Student: Which surface of the target does this minibinder cover?

Tutor: It covers a patch of strands, with neighboring loops and helical residues, on the large ribosomal subunit protein bL25 from Clostridium. Hydrophobic, polar and charged side chains all lie there. Every structure and binding effect here is a computed prediction, with no experimental measurement behind it.

Student: The target sequence is: MECLNLKKRTVNSGHSAKKLRRQGLVPGILYGGNRQNFLFEIGEMDLNREILNNGEFGLVNINIDGHDEKALIKEVQKNPVTHEIIHIDLESVDNSKIVNAEVPIKYYNESLLKKNGAIVQKEKGTIMVKCSSENIPKYIEIDLKDRHSRAIRVNDVEFGETIDFLESPETILASITYTKRDESADD

The starting binder, our first incumbent, is: SLEELLDRIRRFAARMRALGNGKAIEEYFGKFSSKELIAFAREYANEDDEEDLEIAIEVLEVLQKK

What happens with R42W in the binder's helix 3, plus I57W and Q64Y in helix 4?

Tutor: This mutant is predicted to diminish binding. In the incumbent, R42 forms salt bridges with target E75 and D89, I57 rests against target T10 and L39, and Q64 hydrogen-bonds to target R35 and N37. The mutant cannot be placed reliably, so its contacts are unknown and no single edit takes the blame.

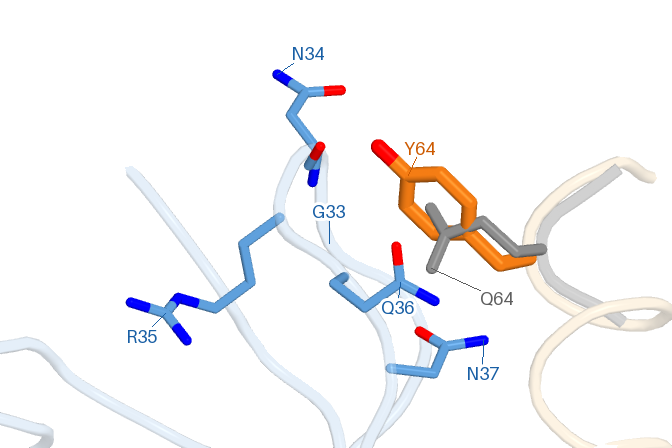
Q64Y, overlaid on the earlier pose, with the old side chain gray, the new one orange, and target residues including R35, Q36 and N37 blue. Here and below, any dashes link polar atoms that lie close in one sampled model; the text goes by what most predictions agree on, which may be fewer bonds.

Student: And Q64Y alone?

Tutor: Predicted binding is about unchanged, so Q64 stays. Glutamine hydrogen-bonds to the backbone of target R35 and N37 and to the N37 side chain, whereas tyrosine simply leans on R35 and Q36. Aromatic packing may compensate for the lost bonds.

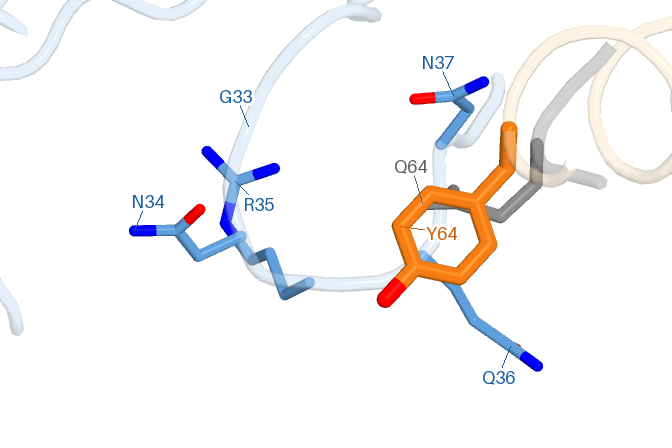
Q64Y beside target R35, Q36 and N37.

Student: What does A56W do in helix 4?

Tutor: It is predicted to diminish binding and is dropped. Alanine sits against target L39, and with tryptophan the binder has no dependable placement. The space probably cannot hold such a large ring.

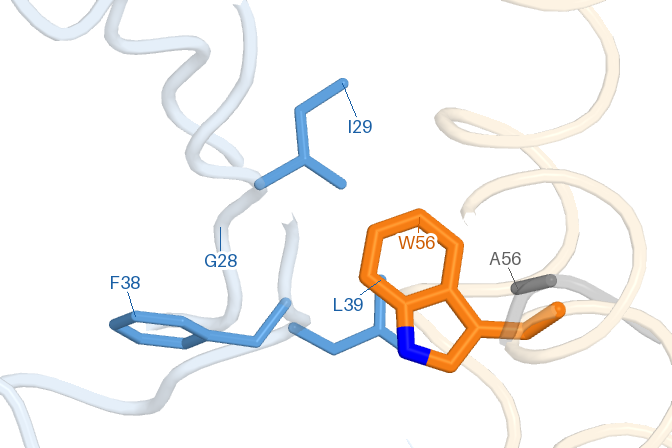
A56W, overlaid on the earlier pose, near target I29, F38 and L39.

Student: How about L53A, a turn earlier?

Tutor: Binding is expected to stay much the same, and the incumbent remains. Leucine contacts target L39, while alanine only grazes R9 and L39, and binder I57 loses contact with target T10. Bulk at position 53 seems dispensable.

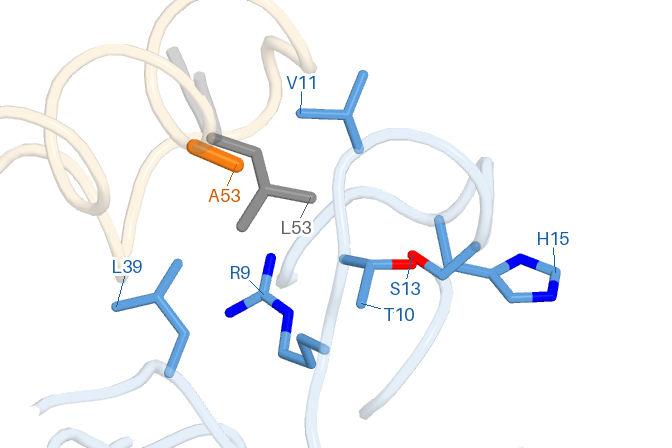
L53A near target R9, V11 and L39.

Student: What about L63N, near the end of that helix?

Tutor: The edit is predicted to diminish binding, so leucine stays. L63 lies against target Y31, but the mutant's position is uncertain. A polar amide is plausibly a poorer partner for that aromatic ring.

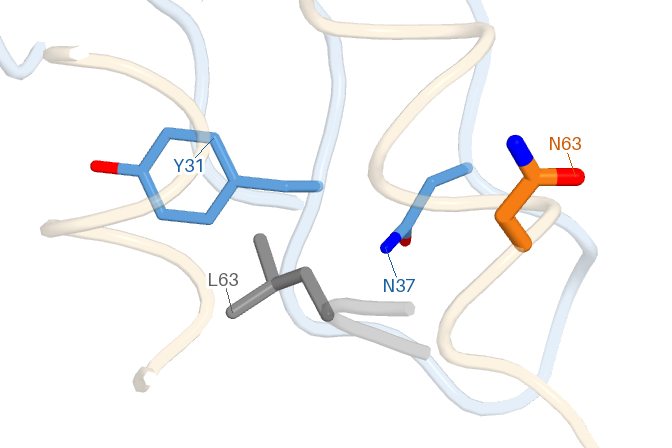
L63N, overlaid on the earlier pose, with target Y31 and N37.

Student: And E47S, in the loop between helices 3 and 4?

Tutor: This one is predicted to boost binding and becomes the incumbent. Glutamate merely brushes target S16 and A17; serine makes a backbone-to-backbone hydrogen bond with A17, and binder D48 gains a salt bridge to target R21. Since the hydrogen bond uses the main chain, the smaller side chain may help by letting the loop settle.

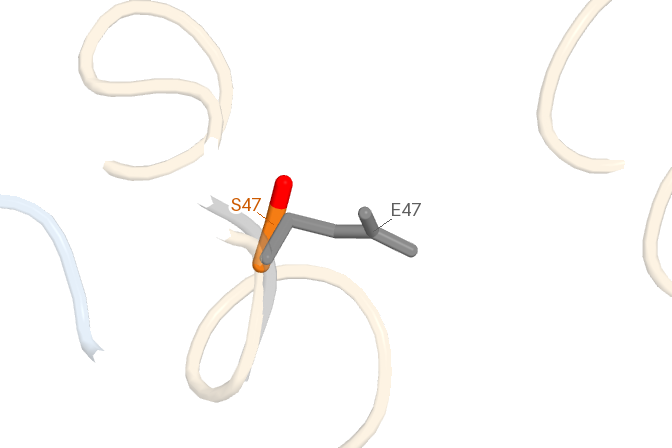
E47S, with no target residue near enough to draw.

Student: What comes of N46Q, next door in helix 3?

Tutor: Little change in binding is predicted, and the edit is not kept. Asparagine hydrogen-bonds to target R21, the longer glutamine to target Q77, and both touch target H87. It looks like an even trade.

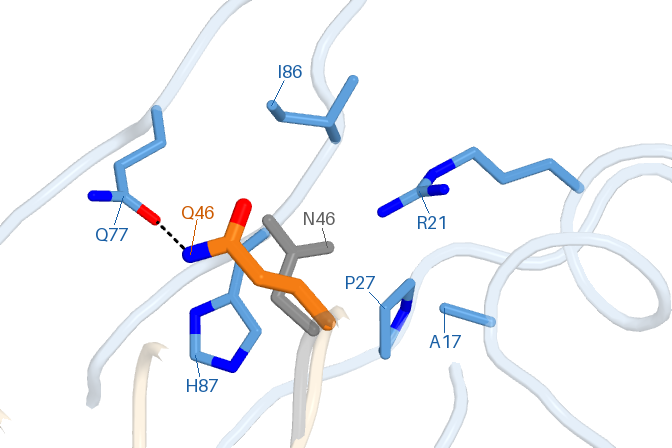
N46Q among target R21, Q77 and H87.

Student: Suppose N46Q comes with L53I and I57V in helix 4?

Tutor: Together they are predicted to boost binding, and all three enter the incumbent. Q46 again reaches target Q77. Position 53 goes from packing against target G14 and L39 to skimming R9, H15 and L39, while position 57 keeps target L39 and exchanges T10 for V11. Binder D48 loses its salt bridge, and binder E50 its contact with target S16. These contacts do not readily explain the gain, and no edit earns sole credit.

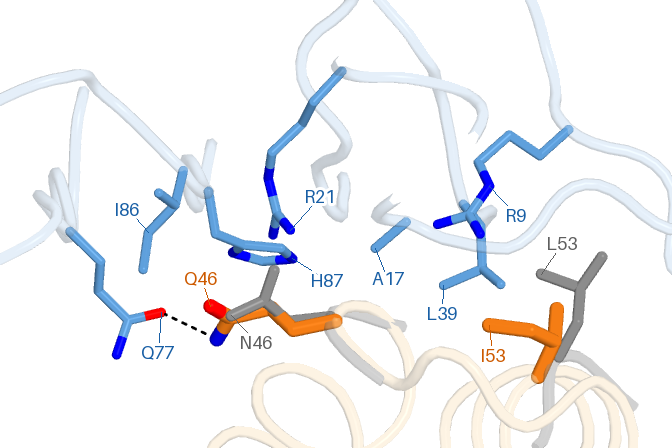
N46Q and L53I with target R9, L39, Q77 and H87.

Student: What of E36Q in helix 3?

Tutor: It is predicted to boost binding and is carried forward. Neither side chain touches the target consistently, so contacts offer no explanation. Removing a negative charge might matter, but that is conjecture.

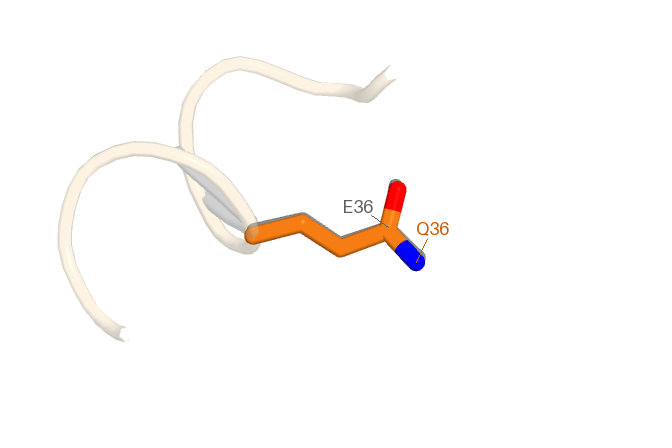
E36Q, with no target residue within drawing range.

Student: How does R42I fare?

Tutor: It is predicted to diminish binding sharply, so arginine stays. Isoleucine touches target I29, H87 and D89 but cannot form the salt bridges to E75 and D89, and binder A41 loses contact with target I29. Hydrophobic packing appears a poor substitute for a positive charge between two acids.

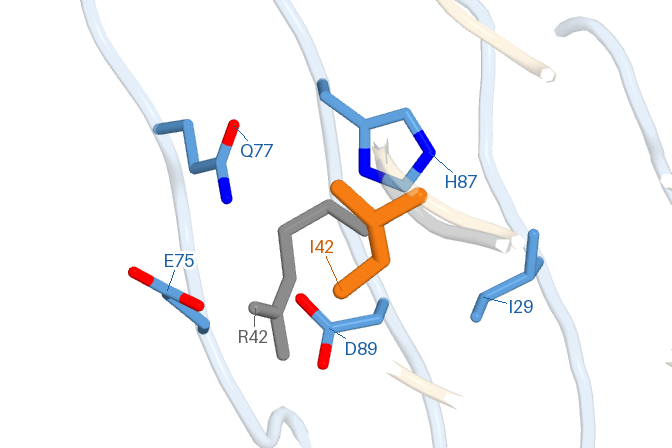
R42I facing target I29, E75, H87 and D89.

Student: What about L60F, E61D and Q64M, all in helix 4?

Tutor: The combination is predicted to diminish binding greatly and is discarded. F60 keeps leucine's neighbors, target I29, N37, F38 and L39, but loses the backbone hydrogen bond to N37. M64 touches target Q36 without glutamine's hydrogen bonds, and D61 gives up a faint contact with Q36. Binder A41, V57 and L63 lose packing, although A45 and E50 gain some. The larger ring may shift the helix, but its effect is not isolated.

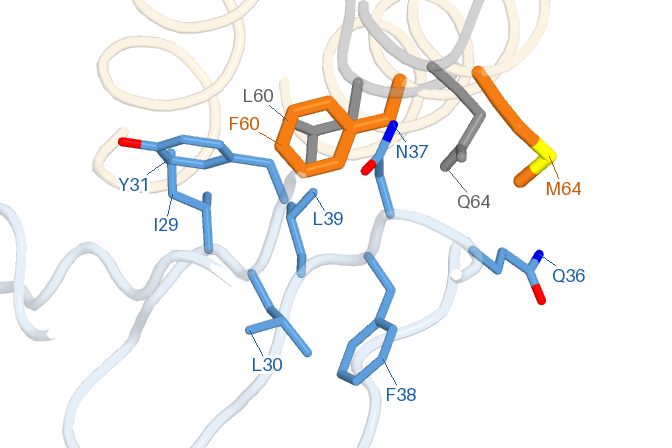
L60F and Q64M with target I29, Q36, N37, F38 and L39.

Student: And R42Y with S47A in the loop and E50V in helix 4?

Tutor: This mutant is predicted to diminish binding severely, leaving the incumbent in place. No trustworthy pose shows what becomes of R42's salt bridges, S47's bond to target A17, or E50's contacts with target G14 and S16. Losing arginine is a reasonable suspect given R42I, though the other edits may contribute.

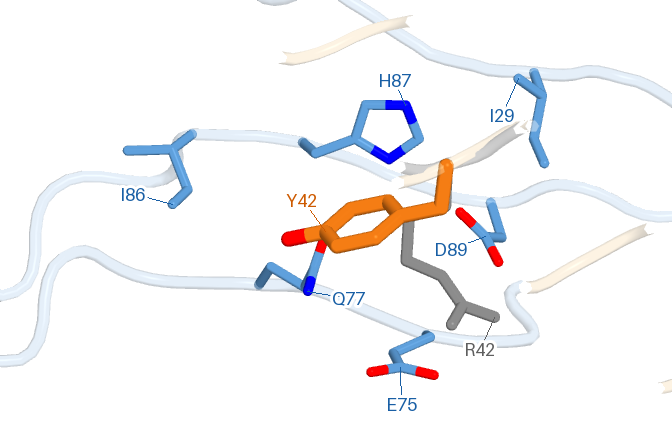
R42Y, overlaid on the earlier pose, near target E75, H87 and D89.

Student: What do E50D, E54Q and V59S do in helix 4?

Tutor: They are predicted to boost binding, giving a new incumbent. The shorter D50 lets go of target G14 and S16, Q54 touches target V11 as glutamate does, and position 59 has no lasting contact either way. Meanwhile binder A45 gains contact with target L39, and binder D48 with target S16. The binder may seat better, but the credit belongs to the set.

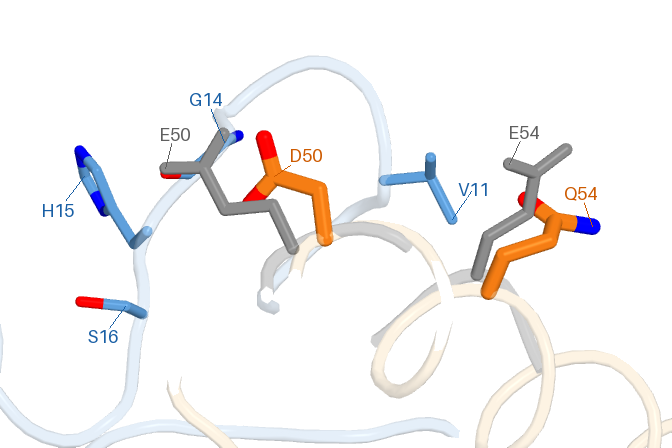
E50D and E54Q near target V11, G14 and S16.

Student: How about A45E in helix 3, with D50N and V57T?

Tutor: These are predicted to diminish binding by a wide margin, and none is kept. A45 touches target L39 and hydrogen-bonds through its backbone to target R9. Glutamate makes a salt bridge to R9 and hydrogen bonds to target H87 and the G28 backbone, and binder Q46 and D48 gain hydrogen bonds too. However, S47 loses its bond to target A17, T57 scarcely reaches L39, and N50 only brushes target V11. Burying a charge or loosening the packing may cost more than the new bonds repay.

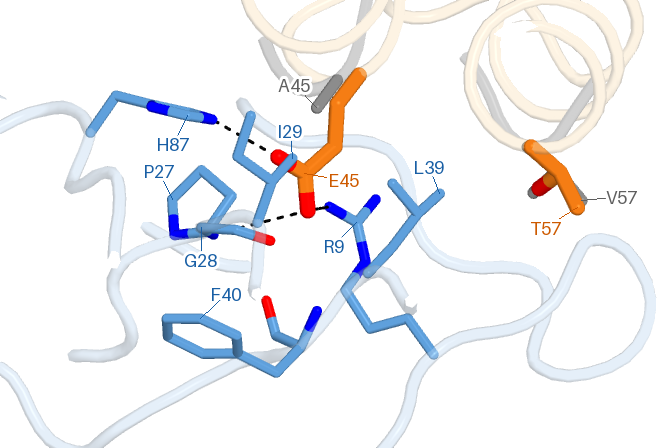
A45E and V57T with target R9, G28, L39 and H87.

Student: What happens with I38W in helix 3?

Tutor: Tryptophan is predicted to diminish binding strongly, so I38 remains. Isoleucine nestles against target Y31, while the mutant finds no reliable placement. The ring is probably too large for this site.

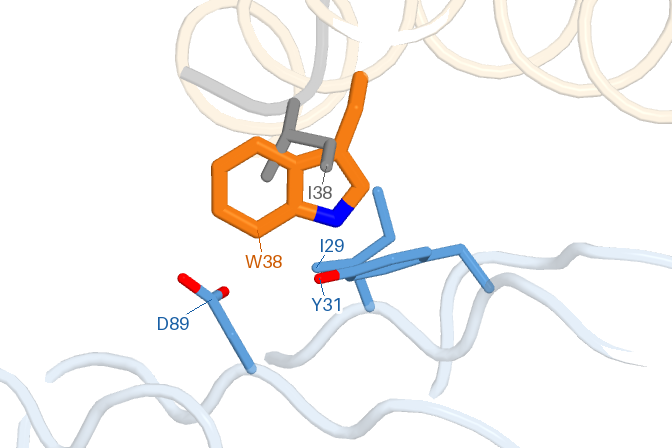
I38W, overlaid beside target I29, Y31 and D89.

Student: And R42N, I53L and V57F?

Tutor: That set is predicted to diminish binding steeply, and the incumbent holds. N42 touches target H87 and hydrogen-bonds to D89, but the salt bridges vanish, and binder Q64 loses a hydrogen bond to target N37. L53 packs more fully against target G14 and L39, and F57 spreads across R9, T10, V11 and L39. The added packing apparently cannot offset the losses.

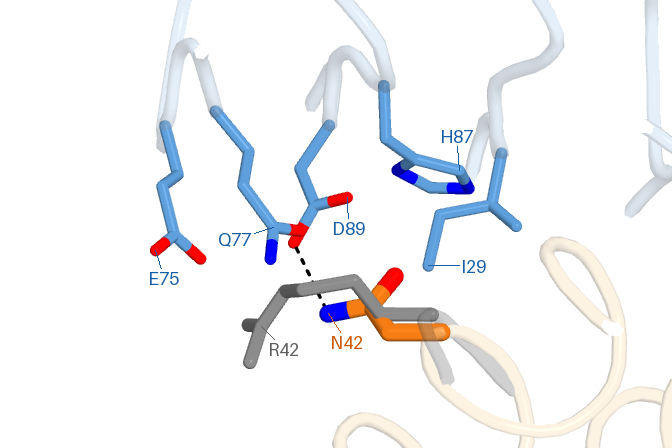
R42N facing target E75, H87 and D89.

Student: Which design is best overall?

Tutor: The incumbent with E36Q, N46Q, E47S, E50D, L53I, E54Q, I57V and V59S is predicted to bind far better than the start, with a confidently modelled interface. Its sequence is: SLEELLDRIRRFAARMRALGNGKAIEEYFGKFSSKQLIAFAREYAQSDDDEDIQIAVESLEVLQKK

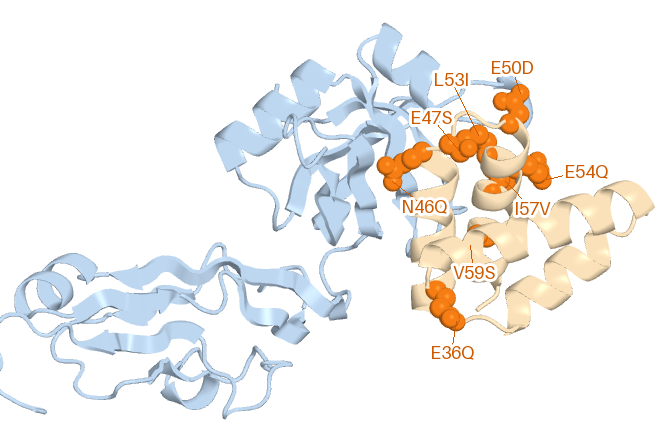
The final complex, with the target pale blue, the binder pale orange and side chains that differ from the start as orange spheres.

Student: So what does this target want from a binder?

Tutor: The predictions favor arginine at binder position 42, pairing with target E75 and D89; every mutant replacing it fares worse. They favor aliphatic side chains on the hydrophobic strand surface: I38 and L63 against target Y31, L60 against I29, F38 and L39, and compact A41, A45, A56 and V57 over I29 or L39.

Around that core they favor polar residues: S47 with its backbone bonded to target A17, D48 bonded to the target K18 backbone, and Q46 reaching target Q77. Q64 bonds to target N37, though tyrosine is tolerated, as is alanine at 53. They disfavor tryptophan at 38 or 56, asparagine at 63, and extra contacts gained at the expense of the central salt bridges or backbone hydrogen bonds.